# Mutating a minibinder against a Bacillales anti-anti-sigma factor

The target is an anti-anti-sigma factor from Bacillales.

Target sequence: MSTEHKGDIWVIRIQGELTRNEEQPFFQVYPWLNQTEDTKYILFDMTGLQYINSAGISLLIRFVREAQQRQHSSFAFGVSPHYQKIFRIVGLTAYMELFPDEYSAMETLNARSSFEQ

Starting binder sequence: SSPEELEAELQAELRRLFEALLRAEEARERARRRGDSDVDDVESFIDKLEKMADKLFEKLLRIQ

Co-folded model of the target and the binder:
Amino acid sequence: MSTEHKGDIWVIRIQGELTRNEEQPFFQVYPWLNQTEDTKYILFDMTGLQYINSAGISLLIRFVREAQQRQHSSFAFGVSPHYQKIFRIVGLTAYMELFPDEYSAMETLNARSSFEQ
Amino acid sequence: SSPEELEAELQAELRRLFEALLRAEEARERARRRGDSDVDDVESFIDKLEKMADKLFEKLLRIQ
Repeated sequence: MSTEHKGDIWVIRIQGELTRNEEQPFFQVYPWLNQTEDTKYILFDMTGLQYINSAGISLLIRFVREAQQRQHSSFAFGVSPHYQKIFRIVGLTAYMELFPDEYSAMETLNARSSFEQ
Repeated sequence: SSPEELEAELQAELRRLFEALLRAEEARERARRRGDSDVDDVESFIDKLEKMADKLFEKLLRIQ
């Protein structure tokens, strides 16, 4: 799991598994713990996600709900069709908008950022 | 019942489990802030809900 800033977008790249074992590193490393940063958008790269279970989905929901309360909108790309369906069923997509790929996500979010300025 | 009805039932049950799971997570946070002695019971309940949800999750992936 790695992070990088691209302007006001905090990109979080997920590799491998997202389960209960990732709860502590997930919340300790992510931008909402650093409240002084001028981040508007959180963008998850899930192209490297190989496995997620109910604890991992719950972790995502809790994270994106907390981010929304702090005025950080959440987005993702690279989510498989099977996981997209599950994410919709459990209500995760109410807090995390899905894009088909990184290019479309970055193009859209950069346009939204320019408009708000 | 038909395969479509089975899938809809599993989806509805999974949605209900996640609603309960999120409420249980909120209860855990309230209990931690108050120092309530029942935090372990809430954590055990969350664990059970997660296991039930994982079983439904696997069933839904196999149907698709």

All structures and binding outcomes here are computed predictions, not measurements.

1. Q: Do the binder mutations p.Gln11Ser and p.Leu61Arg damage binding? A: They don't; predicted binding improves, and this variant becomes the baseline. Ser11, in helix 1, still rests against target Ile89, and Arg61, in helix 2, against target His82. With the same partners before and after, the contacts don't explain the gain.

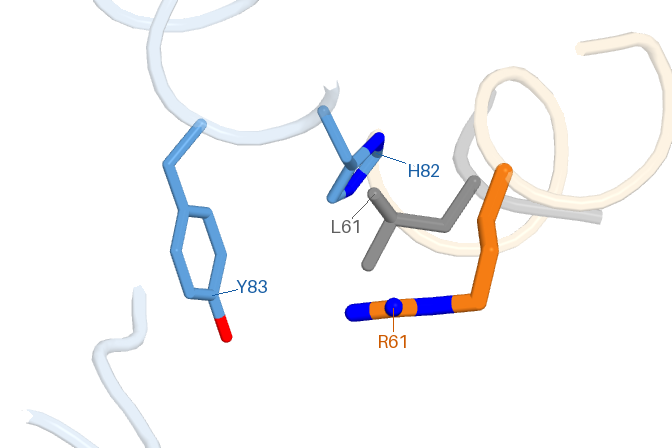
p.Leu61Arg beside target His82 and Tyr83, with the old side chain gray, the new one orange and target residues blue. In every panel, a dashed line is a polar contact in that particular model; some don't hold up in repeat predictions, and the text doesn't count them.

2. Q: What's the effect of p.Phe18Val with p.Leu60Trp? A: Negative, by prediction, so the baseline stays. In helix 1, Phe18 spans target Ser54, Ile57, Ile61 and Val90, whereas the smaller valine reaches only Val90. In helix 2, Trp60 extends from target Ile86 to Lys85 and Ile89, apparently without making up for the uncovered, largely hydrophobic patch.

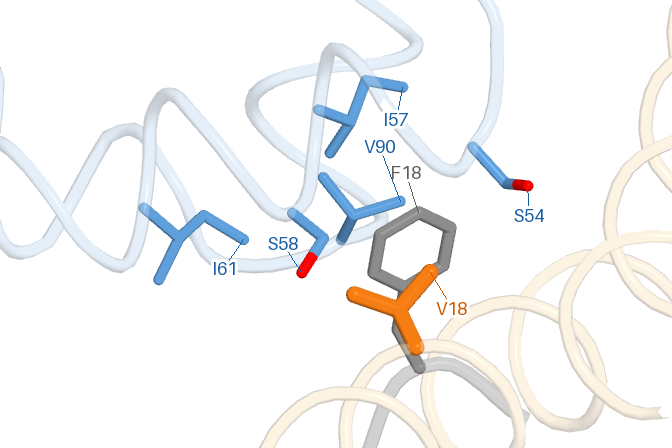
p.Phe18Val with target Ser54, Ile57, Ser58, Ile61 and Val90.

3. Q: Before I order p.Phe18Ile with p.Glu50Tyr, does the pair hurt binding? A: Yes, modelled binding suffers, and both are dropped. Ile18 also keeps only target Val90. In helix 2, Tyr50 gains a hydrogen bond to target Ser58 but, being uncharged, gives up glutamate's salt bridge to target Arg20. Either loss could matter.

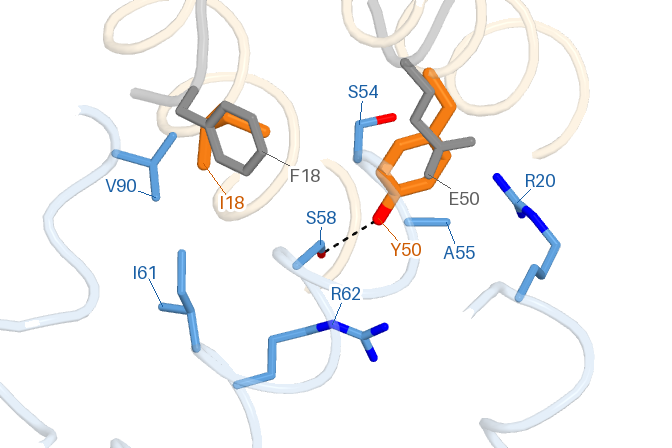
p.Glu50Tyr and p.Phe18Ile near target Arg20, Ser54, Ser58 and Val90.

4. Q: Could you tell me whether p.Phe18Tyr with p.Ala53Leu is likely to hurt the interaction? A: Yes, it is predicted to, and the baseline holds. Tyr18 preserves the ring's contacts and hydrogen-bonds to target Ser54 and Ser58, while Leu53 meets Ser54 more fully than alanine does. However, binder Leu14, Glu50 and Leu60 lose touch with target Val90, Ala55 and Ile86, respectively. The added bulk may unsettle the fit.

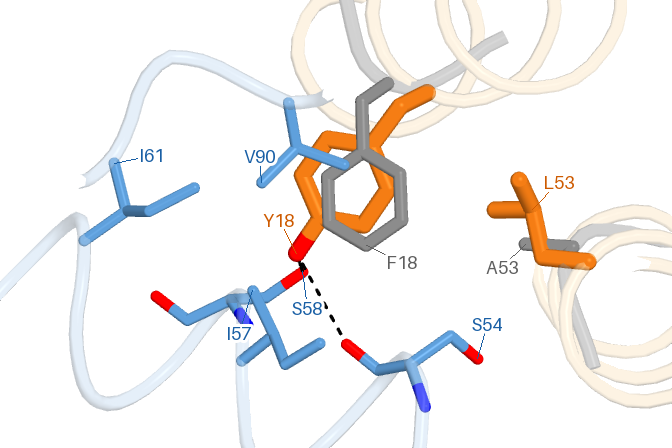
p.Phe18Tyr and p.Ala53Leu around target Ser54, Ile57, Ser58 and Ile61.

5. Q: Do p.Leu14Phe and p.Leu60Asn damage binding? A: They do; predicted binding suffers badly, and neither is kept. In the baseline, Leu14 in helix 1 lies against target Ile89 and Val90, and Leu60 against target Ile86. A bulky ring might crowd this greasy surface and a polar amide might suit it poorly, but the variant cannot be placed reliably enough to tell.

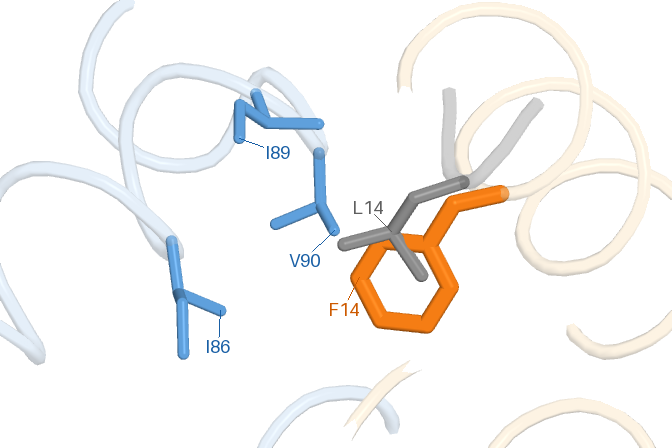
p.Leu14Phe with target Ile86, Ile89 and Val90.

6. Q: How do p.Arg15Ile and p.Phe18Val affect binding, in brief? A: Very negatively, by prediction, so both are discarded. In helix 1, Ile15 settles against target Ile89, which arginine only grazes, but binder Leu14 loses that same partner. Val18 merely brushes target Ile61 and Val90, again suggesting that a short, branched side chain cannot stand in for the ring.

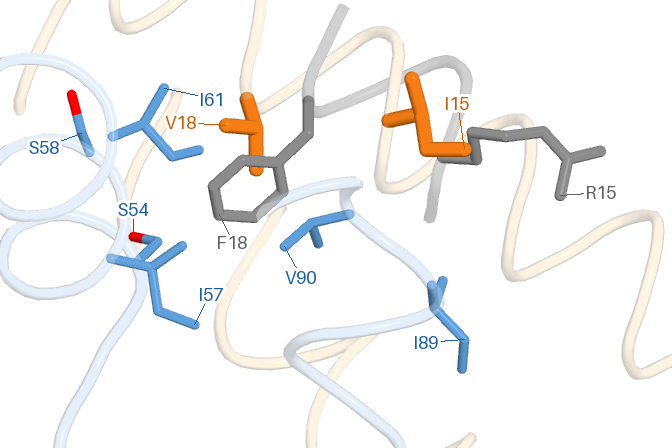
p.Phe18Val and p.Arg15Ile near target Ile57, Ile61, Ile89 and Val90.

7. Q: Before p.Phe18Leu and p.Glu50Ser go on the order sheet, do they hurt binding? A: Yes, computed binding falls sharply, and the baseline stands. Leu18 retains only target Val90, so hydrophobicity alone seems insufficient here. Ser50 keeps the backbone hydrogen bond to target Ser54, but this short, neutral residue loses the Arg20 salt bridge and the Ala55 contact.

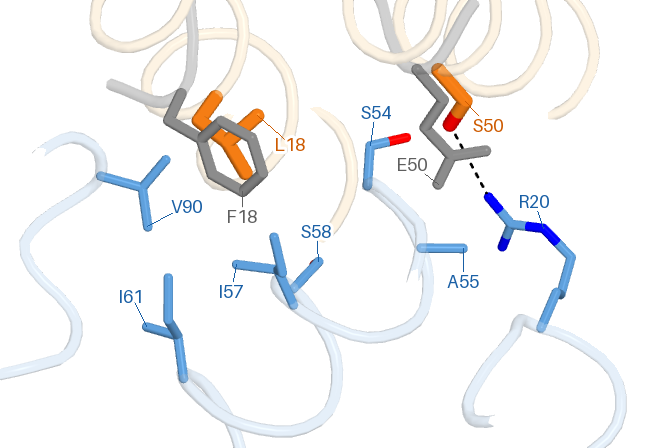
p.Phe18Leu and p.Glu50Ser near target Arg20, Ser54, Ala55 and Val90.

8. Q: Would you mind checking whether p.Asp54Glu with p.Phe57Tyr hurts the interaction? A: It is expected to, severely, and both helix 2 mutations are left behind. Glu54 keeps aspartate's hydrogen bonds to target Ser54, and Tyr57 adds one to the target Ile52 backbone. Yet binder Glu50 loses its hold on target Ser54 and Ala55, and Leu14 on target Ile89. The longer side chains may displace their neighbors.

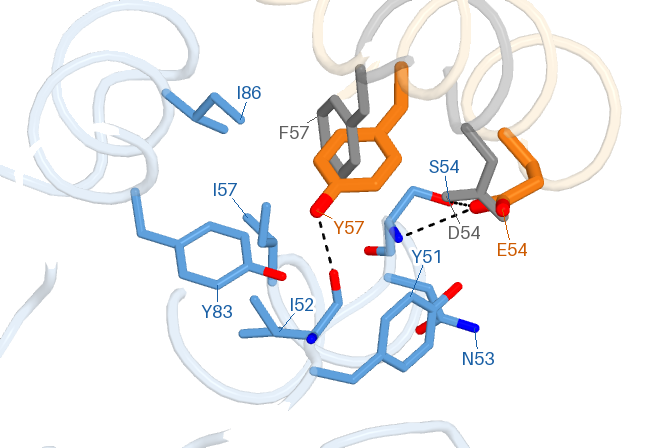
p.Phe57Tyr and p.Asp54Glu beside target Ile52, Asn53, Ser54 and Ile86.

9. Q: Do p.Glu26Asp and p.Asp54Ser damage binding? A: They do; modelled binding weakens, and the baseline is retained. Asp26, in helix 1, keeps its charge but loses the salt bridge to target Arg65, probably for lack of reach. Binder Ser54 fails to maintain aspartate's hydrogen bonds to target Ser54, and binder Glu50 also slips from target Ser54 and Ala55.

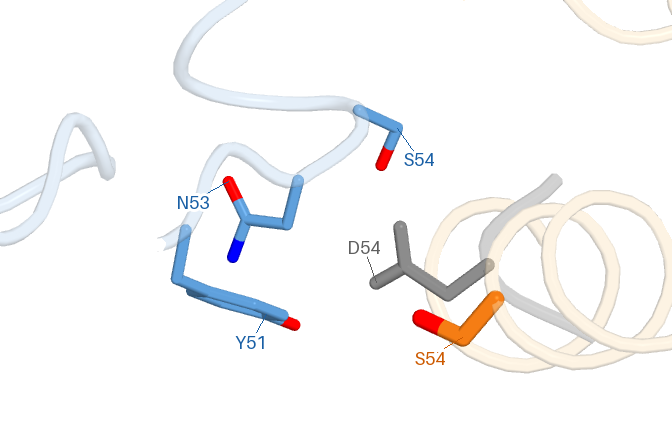
p.Asp54Ser with target Tyr51, Asn53 and Ser54.

10. Q: In short, what's the effect of p.Leu22Phe with p.Asp54Glu? A: Strongly negative, as computed, so neither goes forward. In the baseline, Leu22 in helix 1 touches target Ile61, and Asp54 hydrogen-bonds to target Ser54. Both replacements are larger and might crowd the interface, but the prediction gives no trustworthy arrangement from which to read new contacts.

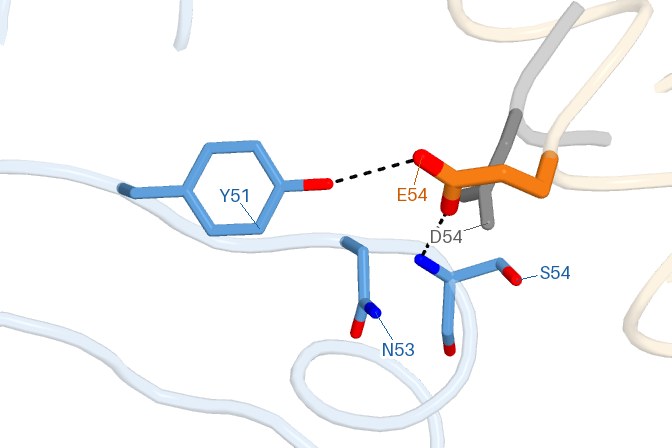
p.Asp54Glu with target Tyr51, Asn53 and Ser54.

11. Q: Before I order p.Glu7Asp with p.Phe57Leu, will binding suffer? A: No, predicted binding actually improves, and this becomes the baseline. Asp7, in helix 1, keeps the salt bridge to target Lys85, and Leu57 retains phenylalanine's partners, target Asn53, Ser54, Ile57 and Ile86. Binder Leu14 now also reaches Ile86, while Arg61 leaves target His82. Smaller side chains may allow a closer fit, though neither mutation can be credited alone.

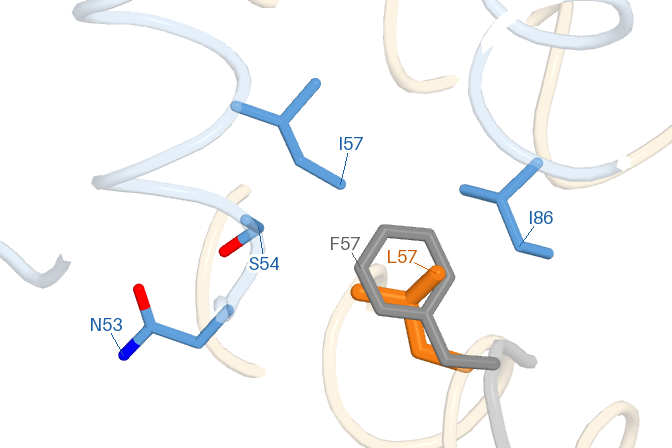
p.Phe57Leu with target Asn53, Ser54, Ile57 and Ile86.

12. Q: Could you let me know whether p.Arg15Phe with p.Asp54Ala is likely to hurt? A: Yes, the predicted loss is large, and the baseline stays. In this baseline, Arg15 touches target Ile89 and hydrogen-bonds to its backbone; phenylalanine keeps only the touch. Ala54 has no polar side chain to offer target Ser54, and binder Glu50 again loses its bond there, suggesting that Asp54 helps position it.

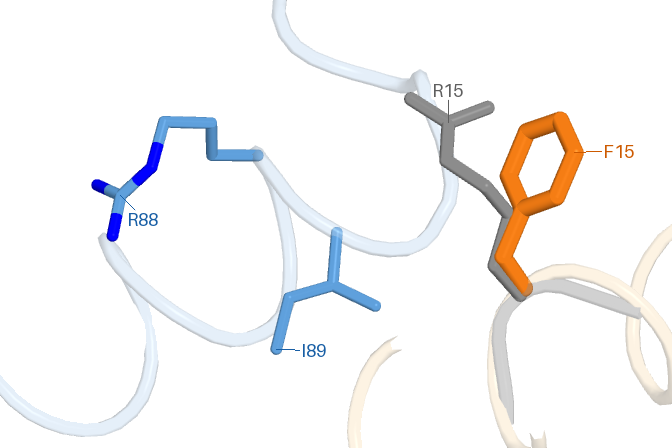
p.Arg15Phe with target Arg88 and Ile89.

13. Q: Do p.Ile46Leu and p.Leu60Glu damage binding? A: They do; computed binding declines, and both are dropped. Position 46, in helix 2, only skims target Arg20 either way. Glu60 gains a salt bridge to target Lys85, but puts a charge against hydrophobic Ile86, which may cost more than it earns. Binder Leu14 also loses Ile86, and Phe18 loses target Ile61.

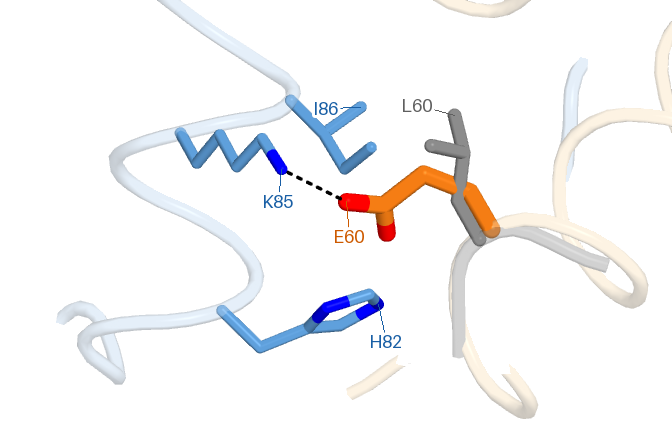
p.Leu60Glu with target His82, Lys85 and Ile86.

14. Q: What's the effect of p.Glu25Gln with p.Asp36Asn? A: Neutral, by prediction, so the baseline is unchanged. Gln25, in helix 1, still lies against target Arg62 but loses glutamate's salt bridge to it and hydrogen bond to target Ser58. Those bonds seem dispensable. Position 36 sits in a loop and makes no lasting contact in either form.

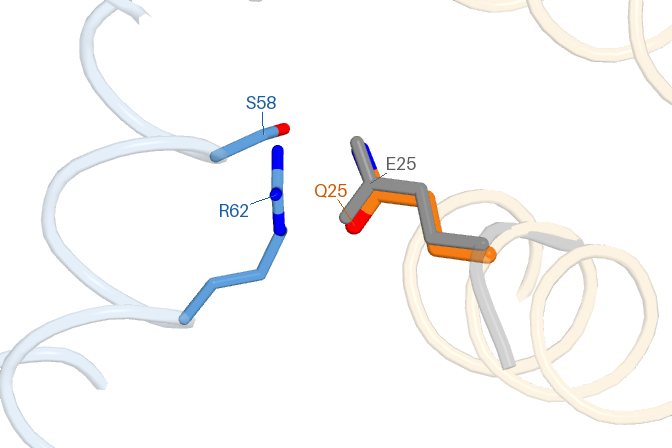
p.Glu25Gln with target Ser58 and Arg62.

15. Q: Before I put p.Leu60Ile and p.Gln64Asp on the order sheet, do they hurt binding? A: No, they are essentially neutral in the model and aren't adopted. Ile60 preserves the hydrophobic contact with target Ile86. At the binder's tail, Asp64 keeps the hydrogen bond to target His82 and adds a salt bridge to target Lys85, with no evident net benefit.

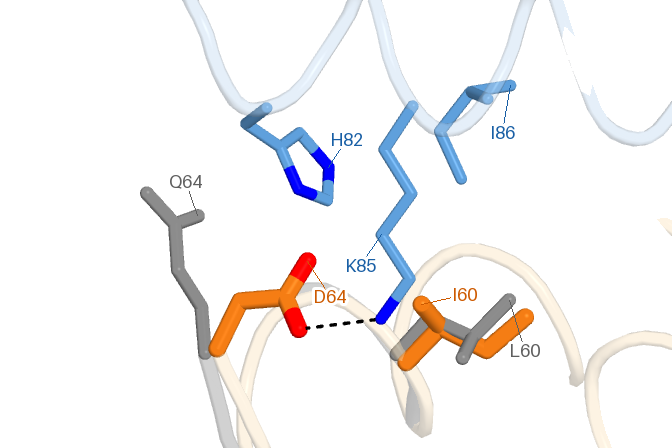
p.Gln64Asp and p.Leu60Ile with target His82, Lys85 and Ile86.

16. Q: If it isn't too much trouble, is p.Glu50Lys with p.Leu57Tyr likely to hurt? A: Yes, predicted binding is far weaker, and neither is kept. Lys50 hydrogen-bonds to target Asn21, but reversing the charge removes the Arg20 salt bridge. Tyr57 leaves target Asn53, Ser54 and Ile57 for Tyr51, Ile52 and Tyr83, while binder Leu14 and Leu60 lose target Ile86. Tyrosine may be too long for this spot.

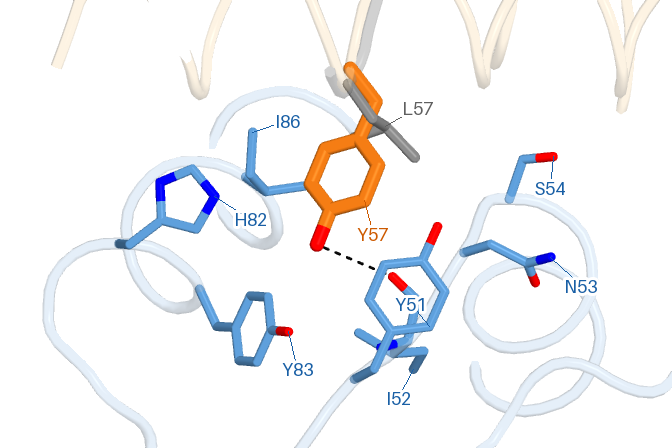
p.Leu57Tyr near target Tyr51, Ile52, Tyr83 and Ile86.

17. Q: Do p.Arg15Leu and p.Glu26Asp damage binding? A: They don't; modelled binding is stable, and the baseline remains. Leu15 trades arginine's hydrogen bond and contact with target Ile89 for a hydrophobic contact with Val90. Asp26 again loses the salt bridge to target Arg65. Neither polar link looks essential, hinting that position 54 mattered more in variant 9.

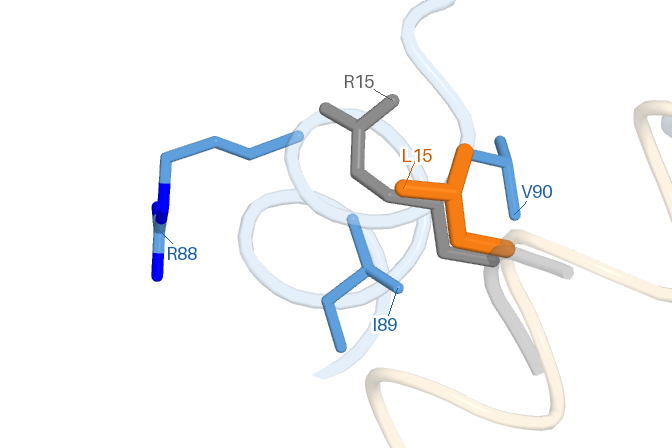
p.Arg15Leu with target Arg88, Ile89 and Val90.

18. Q: How do p.Arg15Lys and p.Leu57Met affect binding? A: Neutrally, as computed, so the baseline holds. Lys15 loses the backbone hydrogen bond and only grazes target Ile89. Met57 gives up target Ser54 but still covers Asn53, Ile57 and Ile86, so a flexible, nonpolar chain appears to serve about as well as leucine.

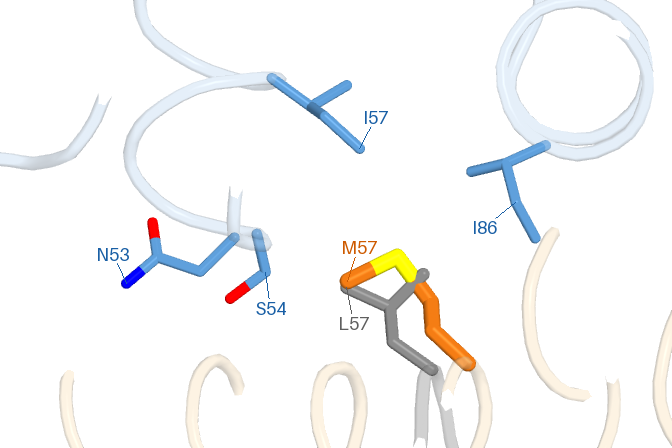
p.Leu57Met with target Asn53, Ser54, Ile57 and Ile86.

19. Q: Before I order p.Glu50Asp with p.Leu60Met, does the pair hurt binding? A: No, it is predicted to be essentially neutral, and the baseline stays. Asp50 loses target Ala55 but keeps the Arg20 salt bridge and hydrogen-bonds to target Ser54, although binder Asp54 loses a bond to that serine. Met60 still meets target Ile86. Preserving charge at 50 and hydrophobicity at 60 seems sufficient.

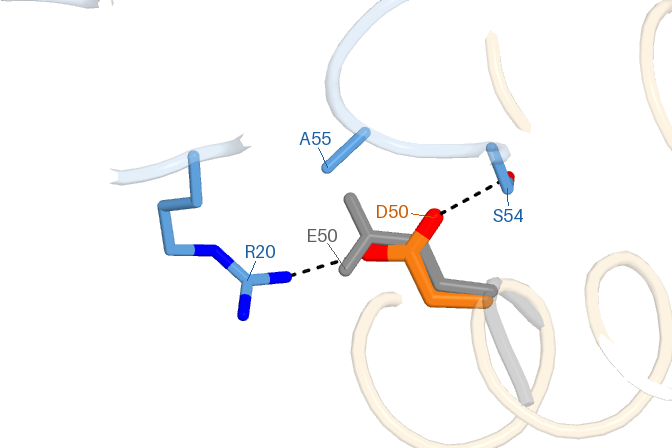
p.Glu50Asp with target Arg20, Ser54 and Ala55.

The best design overall is variant 11, carrying p.Glu7Asp, p.Gln11Ser, p.Phe57Leu and p.Leu61Arg. It is predicted to bind far better than the starting design, through a confidently modelled interface.

Final binder sequence: SSPEELDAELSAELRRLFEALLRAEEARERARRRGDSDVDDVESFIDKLEKMADKLLEKLRRIQ

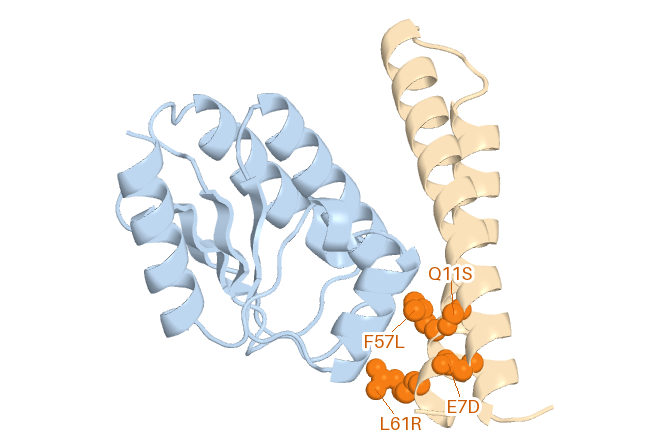
The final complex, with the target pale blue, the binder pale orange and side chains that differ from the start as orange spheres.

What does this target want? Because mutations come in pairs, each preference is an inference, but the predictions favor a close-fitting hydrophobic core over target Ile57, Ile61, Ile86, Ile89 and Val90. On the binder, that means phenylalanine at 18, flanked by leucines at 14 and 22. Position 57 suits leucine or methionine, and position 60 suits leucine, isoleucine or methionine.

Beside that core, the predictions favor binder Asp54 hydrogen-bonding to target Ser54, and either acid at 50 pairing with target Arg20. The best design also keeps an acid at 7 facing target Lys85. Binder positions 15, 25, 26 and 64 appear more forgiving, and extra salt bridges to Lys85 bring no predicted gain in the variants that add them.

The predictions argue against smaller aliphatic residues at 18, tyrosine at 57, polar or charged residues at 60, replacing Asp54 and removing the negative charge at 50. They also urge caution with extra bulk at 14, 18, 22, 53 and 60, since a new contact can arrive at the expense of the existing fit.